Fitting an antibody to the sulfurtransferase TusB

A surface that mixes greasy side chains with charges and exposed backbone poses an awkward chemical problem. A binder gains by covering the nonpolar parts, but any polar group it cuts off from water needs a new partner. The site considered here, on the sulfurtransferase TusB from an unclassified Nitrospirota bacterium, offered such a mixture, with methionines and branched hydrophobic residues among threonines, lysines and aspartates.

Target sequence: MIVMIKSAPDTTDGALGLNLATQSGADLVLMQNGVYFAQKNRLGTFSGNVYVMDDDKRLRGLKDSDLDERAKIIDYDKLTDIITGGKKVTGMF

Starting antibody Fv: VH: QVQLQQSGAELVKPGASVKISCKASGVDSRILFINWVKQRPGKGLEWIGQIFVYKGKTNYNGKFKGKATLTADKSSSTAYMQLSSLSSEDSAVYFCARDPYFDFDGGMAYWGQGTSVTVSS VL: DIQMTQTTSSLSASLGDRVTISCRASQDVEGFLNWYQQKPDGTVKLLIYYSSFLASGVPSRFSGSGSGTDYSLTISNLEQEDIATYFCQQSWYYPYTFGGGTKLEIK

Predicted starting complex, target first:
Amino acid sequence: MIVMIKSAPDTTDGALGLNLATQSGADLVLMQNGVYFAQKNRLGTFSGNVYVMDDDKRLRGLKDSDLDERAKIIDYDKLTDIITGGKKVTGMF
Amino acid sequence: QVQLQQSGAELVKPGASVKISCKASGVDSRILFINWVKQRPGKGLEWIGQIFVYKGKTNYNGKFKGKATLTADKSSSTAYMQLSSLSSEDSAVYFCARDPYFDFDGGMAYWGQGTSVTVSS
Amino acid sequence: DIQMTQTTSSLSASLGDRVTISCRASQDVEGFLNWYQQKPDGTVKLLIYYSSFLASGVPSRFSGSGSGTDYSLTISNLEQEDIATYFCQQSWYYPYTFGGGTKLEIK
């Protein structure tokens, strides 16, 4: 399963999205303010793949060195491959 | 902010074709999925199919293959549905619906206003 | 195809009531179950996605629950604006399918 998060870590929706992804063993796609989850020490016990939208990261001034080592920075072509790759996708976080 | 605007009502003859449009605004077309849903008067909802506007990839309900053809223009964020060989069973309201940010698994947060198609002999 | 069944086609309740609308899938849909509201004017909006998550802008008096094949929508403290038809819809397998709807009326 893929969980998409657009909300910041300090929001109810963002926290719900991370919790769902952790409990379901999902991969994360982080967009908009959700890219802040890719900062170090933001993911708790989550162990899946972490995908970060490059445009949203750069817009918010995040450097690659600010990110968790698991963070895989992606563009929209890679996002397309991920969301059409056969895994179920859920978002609203 | 997100709006889906559908083309106007159609009154058509049996055997004809009709093409209805769904223009999305306030949305990033690079992750835009548009679903099409049929509702006959007093009936439930039927999913026709969806189109990934950025790449043009389609998924159809097999019931509507050969009846419906989904296309898109990514530069204008507009999806189209053509219905062919119209019969009285095709008389319905047709909705477009989408949620590129919140529910890619078929949850449809935003709906167009509906397009009425009436097939009369 | 996965068949979605809403055995109650219409429901009558009073303002302030708590109502529950049931939905059954013909096979496990793994929580990929959504709820929609269609107002009398024909407008449709998403209420609940992934069985229990509240869509943006939806009042907290709406809630969803269930798993496997059995799902429910609950409306607490029923209001006049809740007069509508409610549809469940599975998004686990193509084609996506809807329940037959439950029309809610206020007496």

All structures and changes in binding described here came from computation, not measurement, and may be mistaken. A script chose the mutations and applied them to the parent, meaning the best design so far. Antibody residues are marked VH or VL, and all others belong to TusB. Numbering runs sequentially along each chain and follows no antibody scheme.

1. VL Tyr50Gly + Phe53Glu + Ser91Val was predicted to bind much more weakly than the starting design. In the parent, VL Tyr50 lay against Met1 and Leu20, VL Phe53 covered Leu20 and Phe93, and the VL Ser91 backbone hydrogen-bonded to Lys88. The variant could not be placed reliably on the target. Replacing two rings with glycine and a charge plausibly spoiled the hydrophobic fit, though no mutation was tested alone.

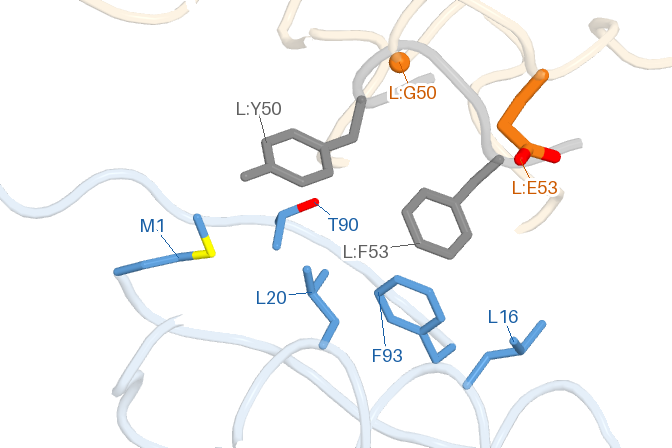
VL Tyr50Gly and Phe53Glu, with old side chains in gray, new ones in orange, and target residues including Met1, Leu20 and Phe93 in blue. The close-ups each come from a single predicted structure, whose polar contacts are dashed; a bond that most other predictions lack is treated as absent in the text.

2. VH Phe102Leu left predicted binding about the same, and the parent was retained. The phenylalanine in CDR-H3 had touched Met92, whereas leucine settled against Met4 and Ile83, and VH Asp105 gained a hydrogen bond to Thr90. One set of nonpolar contacts apparently substituted for another.

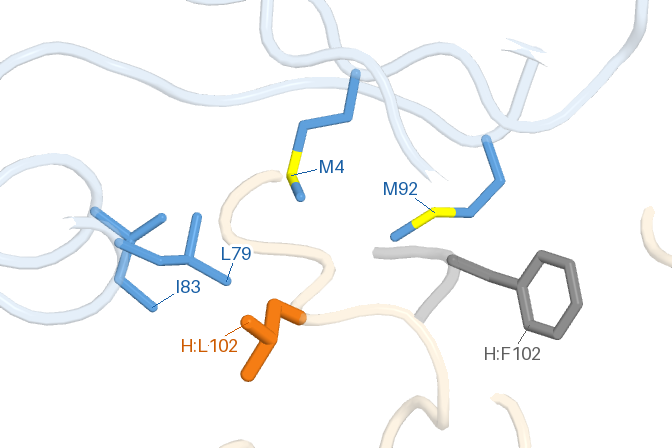
VH Phe102Leu near Met4, Leu79, Ile83 and Met92, with the old binder laid onto the new pose.

3. VH Gly107Asp + Ala109Asp + VL Ser91Ala was predicted to bind more tightly and became the parent. Neither VH position made steady target contact before or after, and VL Ala91 kept the backbone bond to Lys88. Elsewhere, VH Tyr101 gained packing against Thr90 and a backbone-to-backbone hydrogen bond with Gly91, VH Phe102 moved from Met92 to Val89, and VL Tyr50 left Met1. Together, the mutations may have helped CDR-H3 lie along the target's terminal loop.

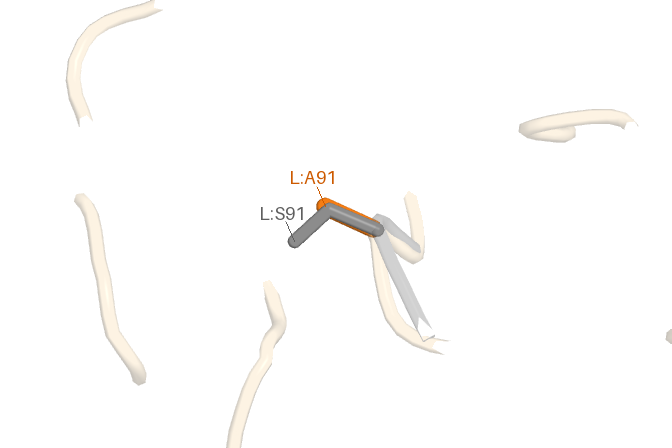
VL Ser91Ala, with no target residue close enough to be drawn.

4. VH Asp103Ile was expected to be a much weaker binder and was dropped. The aspartate had only grazed Gly91 and Met92, and isoleucine scarcely reached Val89. However, the pose shifted, VH Tyr101 lost its hold on Thr90 and Gly91, and VH Phe52 left Thr84. The aspartate may therefore have mattered mainly for loop shape.

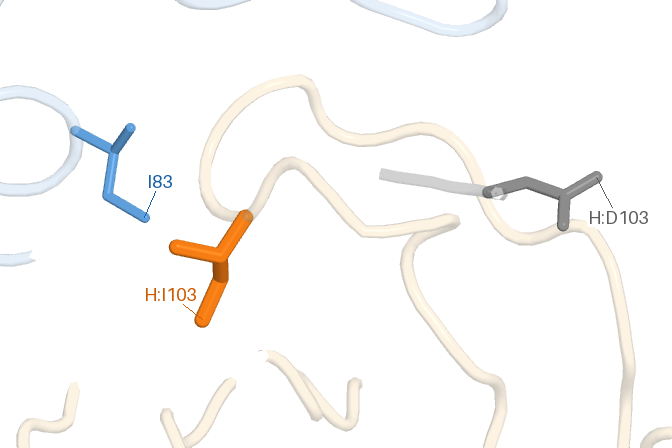
VH Asp103Ile near Ile83, with the old binder superimposed on the new pose.

5. With VH Asp28Ile, the antibody was predicted to bind more tightly, and the mutation was carried forward. This CDR-H1 aspartate had hydrogen-bonded to Tyr76, while isoleucine made no lasting contact. In exchange, the VH Arg30 backbone bonded to Tyr76, VH Phe52 reached Ile83, and VH Lys55 formed a salt bridge with Asp77. Giving up one bond seemingly let other residues fit the helix better.

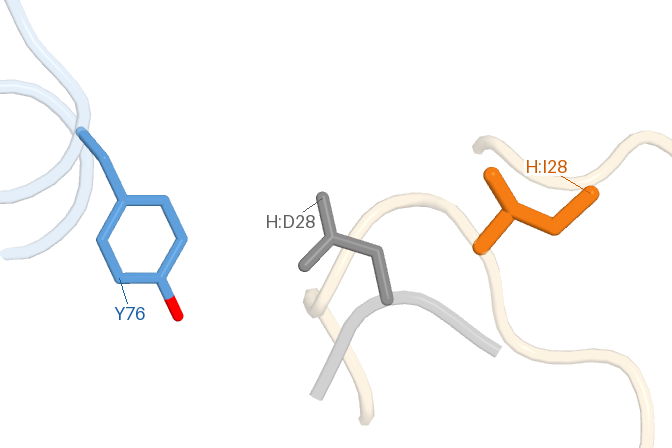
VH Asp28Ile beside the target's Tyr76.

6. VH Tyr101Gly + VL Tyr49His was predicted to bind far more weakly, so the parent stayed. Glycine lost both the Thr90 packing and the Gly91 backbone bond. In the framework, VL His49 still touched Met92 but lacked the tyrosine's hydrogen bond to that residue's backbone. Both mutations loosened contact with the same target loop, and their effects could not be separated.

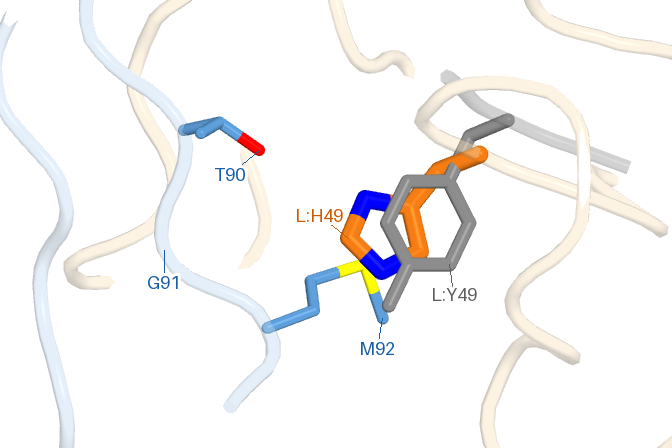
VL Tyr49His with Thr90, Gly91 and Met92.

7. VH Gly106Ile was expected to be a far weaker binder and was discarded. Neither residue had steady target contact, yet VH Phe33 left Thr84, VH Phe102 left Ile83, and the VH Phe104 backbone lost its bond to Gln32. A bulky, branched side chain probably crowded or reshaped CDR-H3.

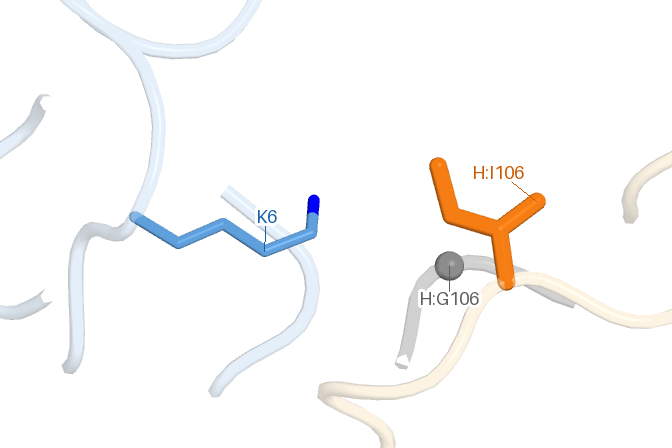
VH Gly106Ile near the target's Lys6.

8. The pair VH Tyr110Gly + VL Tyr50Arg was predicted to bind much more weakly and was not kept. VH Tyr110 had only brushed Met92, while VL Tyr50 had rested on Leu20. No dependable pose emerged for the variant. Arginine may have suited that nonpolar patch poorly, or glycine may have removed support from the base of CDR-H3.

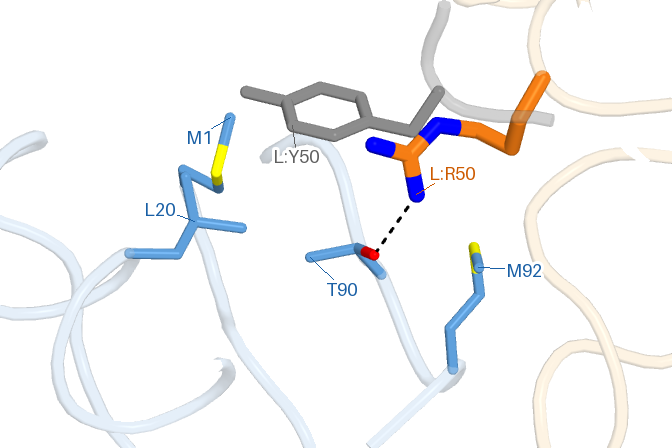
VL Tyr50Arg with Met1, Leu20, Thr90 and Met92.

9. VL Tyr96Asp was expected to make a much weaker binder, leaving the parent in place. The CDR-L3 tyrosine had hydrogen-bonded to Lys88. Aspartate might seem a natural partner for lysine, but it formed no steady contact. It was probably too short, and losing the ring may also have disturbed packing within the antibody.

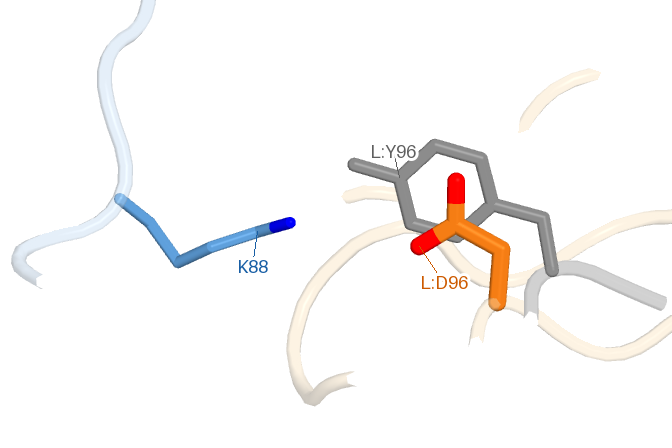
VL Tyr96Asp beside the target's Lys88.

10. VH Ile28Asp + Phe52Leu + VL Ala91Ser was predicted to bind far more weakly and was set aside. In CDR-H2, VH Phe52 had spanned Thr80, Ile83 and Thr84, but leucine reached only Thr80. VH Asp28 regained its bond to Tyr76, and VL Ser91 kept the backbone bond to Lys88. The pose shifted, with VH Arg30 losing its bond to Tyr76 and VH Lys55 its salt bridge to Asp77. Reduced coverage of the helix may have contributed, alongside the two reversions.

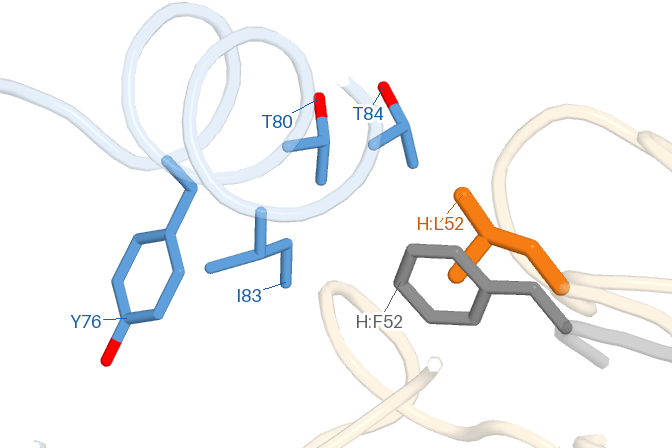
VH Phe52Leu with Tyr76, Thr80, Ile83 and Thr84.

11. VH Gly106Ala was predicted to bind about as tightly as the parent, which was retained. Like glycine, alanine made no steady target contact. Compared with isoleucine in variant 7, this suggested that the position had room for a methyl group but not for a large branched side chain.

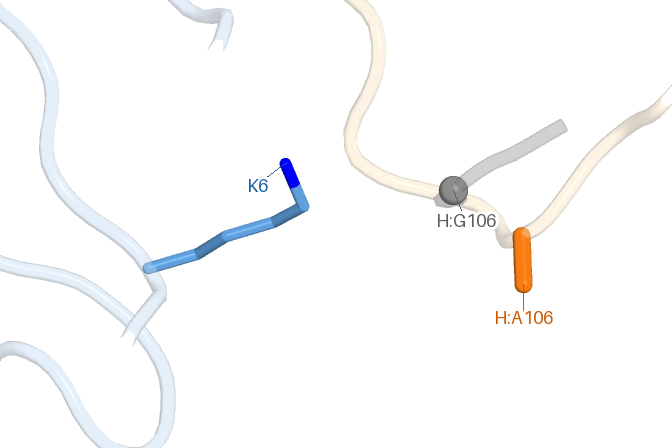
VH Gly106Ala near the target's Lys6.

12. VH Tyr101Leu was expected to be a much weaker binder and was rejected. Leucine merely skimmed Val89 and Met92, giving up the Thr90 packing and the Gly91 backbone bond. VH Lys55 also lost its salt bridge to Asp77. Hydrophobicity alone seemed insufficient here, perhaps because the tyrosine side chain positioned the backbone for bonding.

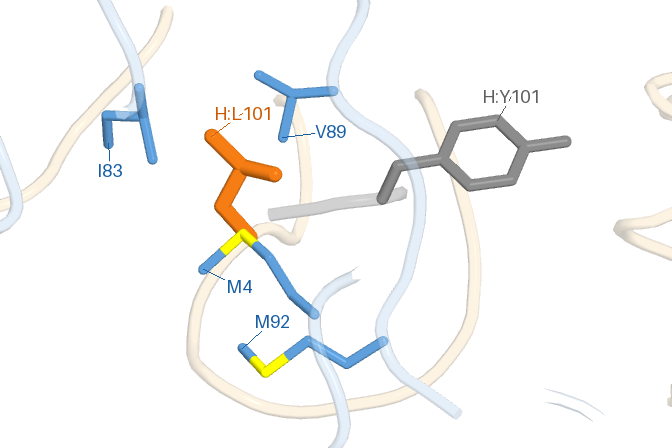
VH Tyr101Leu among Met4, Ile83, Val89 and Met92, with the old binder laid onto the new pose.

13. VH Ile28Asp + Val53Ile was predicted to bind more weakly, and the parent stood. VH position 53 made no steady contact with either side chain. VH Asp28 again bonded to Tyr76 while the VH Arg30 backbone let go of it, and packing on Met31 and Thr84 was reduced. This mirrored variant 5, although VH Val53Ile could have shared the blame.

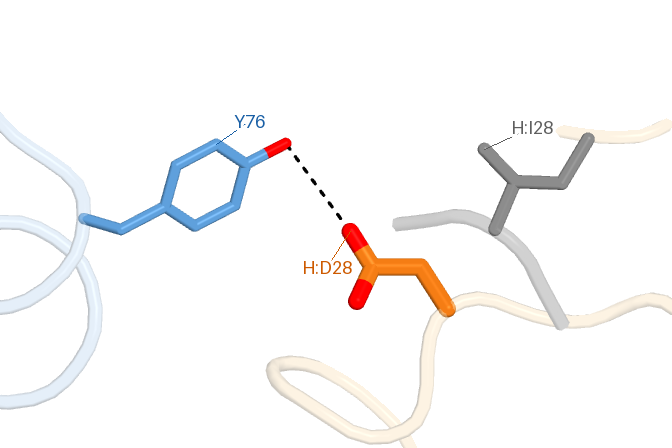
VH Ile28Asp beside Tyr76, with the old binder superimposed on the new pose.

14. VH Lys57Pro + Tyr101Trp + Asp103Leu was expected to be a far weaker binder and was dropped. Proline lost the lysine's packing on Thr84 and its hydrogen bond to that residue's backbone. Tryptophan traded the Thr90 and Gly91 contacts for a glancing touch on Met31, and leucine only brushed Met92, where aspartate had packed. The pose shifted, and with three positions changed, no single cause could be assigned.

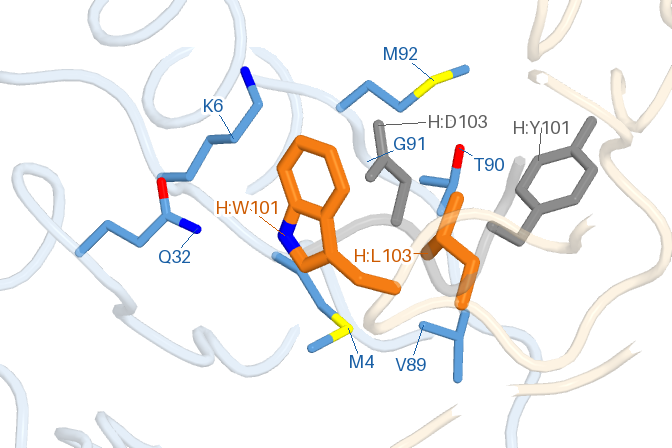
VH Tyr101Trp and Asp103Leu near Met4, Lys6, Gln32 and Val89 through Met92, with the old binder laid onto the new pose.

15. VH Gly56Ser + VL Tyr94Trp was predicted to bind more tightly and became the parent. Neither position, in CDR-H2 and CDR-L3 respectively, had steady target contact before or after. VH Asp103 gained a backbone-to-backbone bond with Gly91, but VH Phe102 left Ile83, VL Tyr50 left Leu20, and VL Tyr96 lost its bond to Lys88. These contacts did not clearly explain the gain.

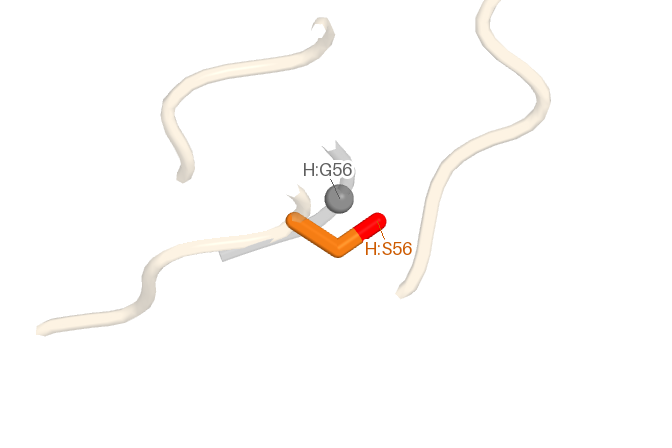
VH Gly56Ser, with no target residue near enough to be shown.

16. VH Phe102Tyr was predicted to bind more weakly and was not adopted. The ring kept Val89 but moved from Met4 to Ile83, and neighboring VH Asp103 lost its backbone bonds to Lys6 and Gly91. Since leucine had been tolerated in an earlier parent, the likely trouble was accommodating a polar hydroxyl in nonpolar surroundings.

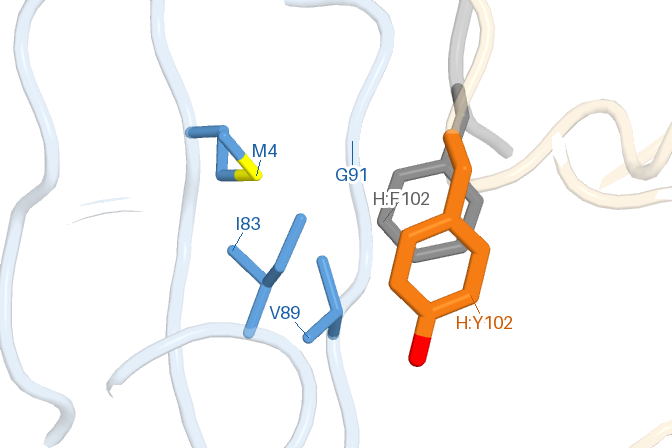
VH Phe102Tyr with Met4, Ile83, Val89 and Gly91.

The best design was variant 15, predicted to bind far more tightly than the start. It carried VH Asp28Ile + Gly56Ser + Gly107Asp + Ala109Asp and VL Ser91Ala + Tyr94Trp. None of these new side chains made steady target contact, so their combined benefit was probably indirect.

Final design: VH: QVQLQQSGAELVKPGASVKISCKASGVISRILFINWVKQRPGKGLEWIGQIFVYKSKTNYNGKFKGKATLTADKSSSTAYMQLSSLSSEDSAVYFCARDPYFDFDGDMDYWGQGTSVTVSS VL: DIQMTQTTSSLSASLGDRVTISCRASQDVEGFLNWYQQKPDGTVKLLIYYSSFLASGVPSRFSGSGSGTDYSLTISNLEQEDIATYFCQQAWYWPYTFGGGTKLEIK

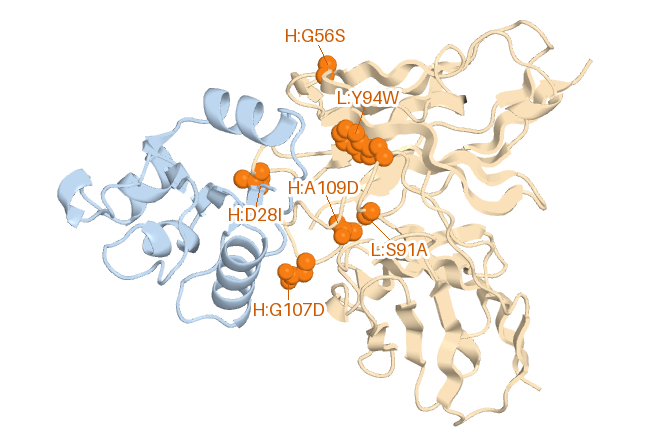
The final complex, with TusB in pale blue, the antibody in pale orange and the side chains that differ from the start as orange spheres.

Overall, the predictions favored a CDR-H3 whose backbone paired with Gly91, supported by tyrosine at VH 101, a nonpolar residue at VH 102 and aspartate at VH 103, with VH Phe104 against Met4 and Met31. Along the target's helix, the rings of VH Phe33 and VH Phe52 covered Ile83 and Thr84, while VH Lys55 and VH Lys57 supplied polar contacts to Asp77 and Thr84. Isoleucine was preferred to aspartate at VH 28, apparently leaving Tyr76 to the VH Arg30 backbone. Aromatic residues at VL 49, 50 and 53 gathered around Met92, and VL Phe32, VL Trp92 and the VL Ala91 backbone held Lys88. The predictions argued against replacing VH Tyr101, placing a branched hydrophobic residue at VH 103 or 106, adding a hydroxyl at VH 102, and trading the rings at VL 50 or 96 for tiny or charged residues, though VL 50 was only ever changed alongside other positions.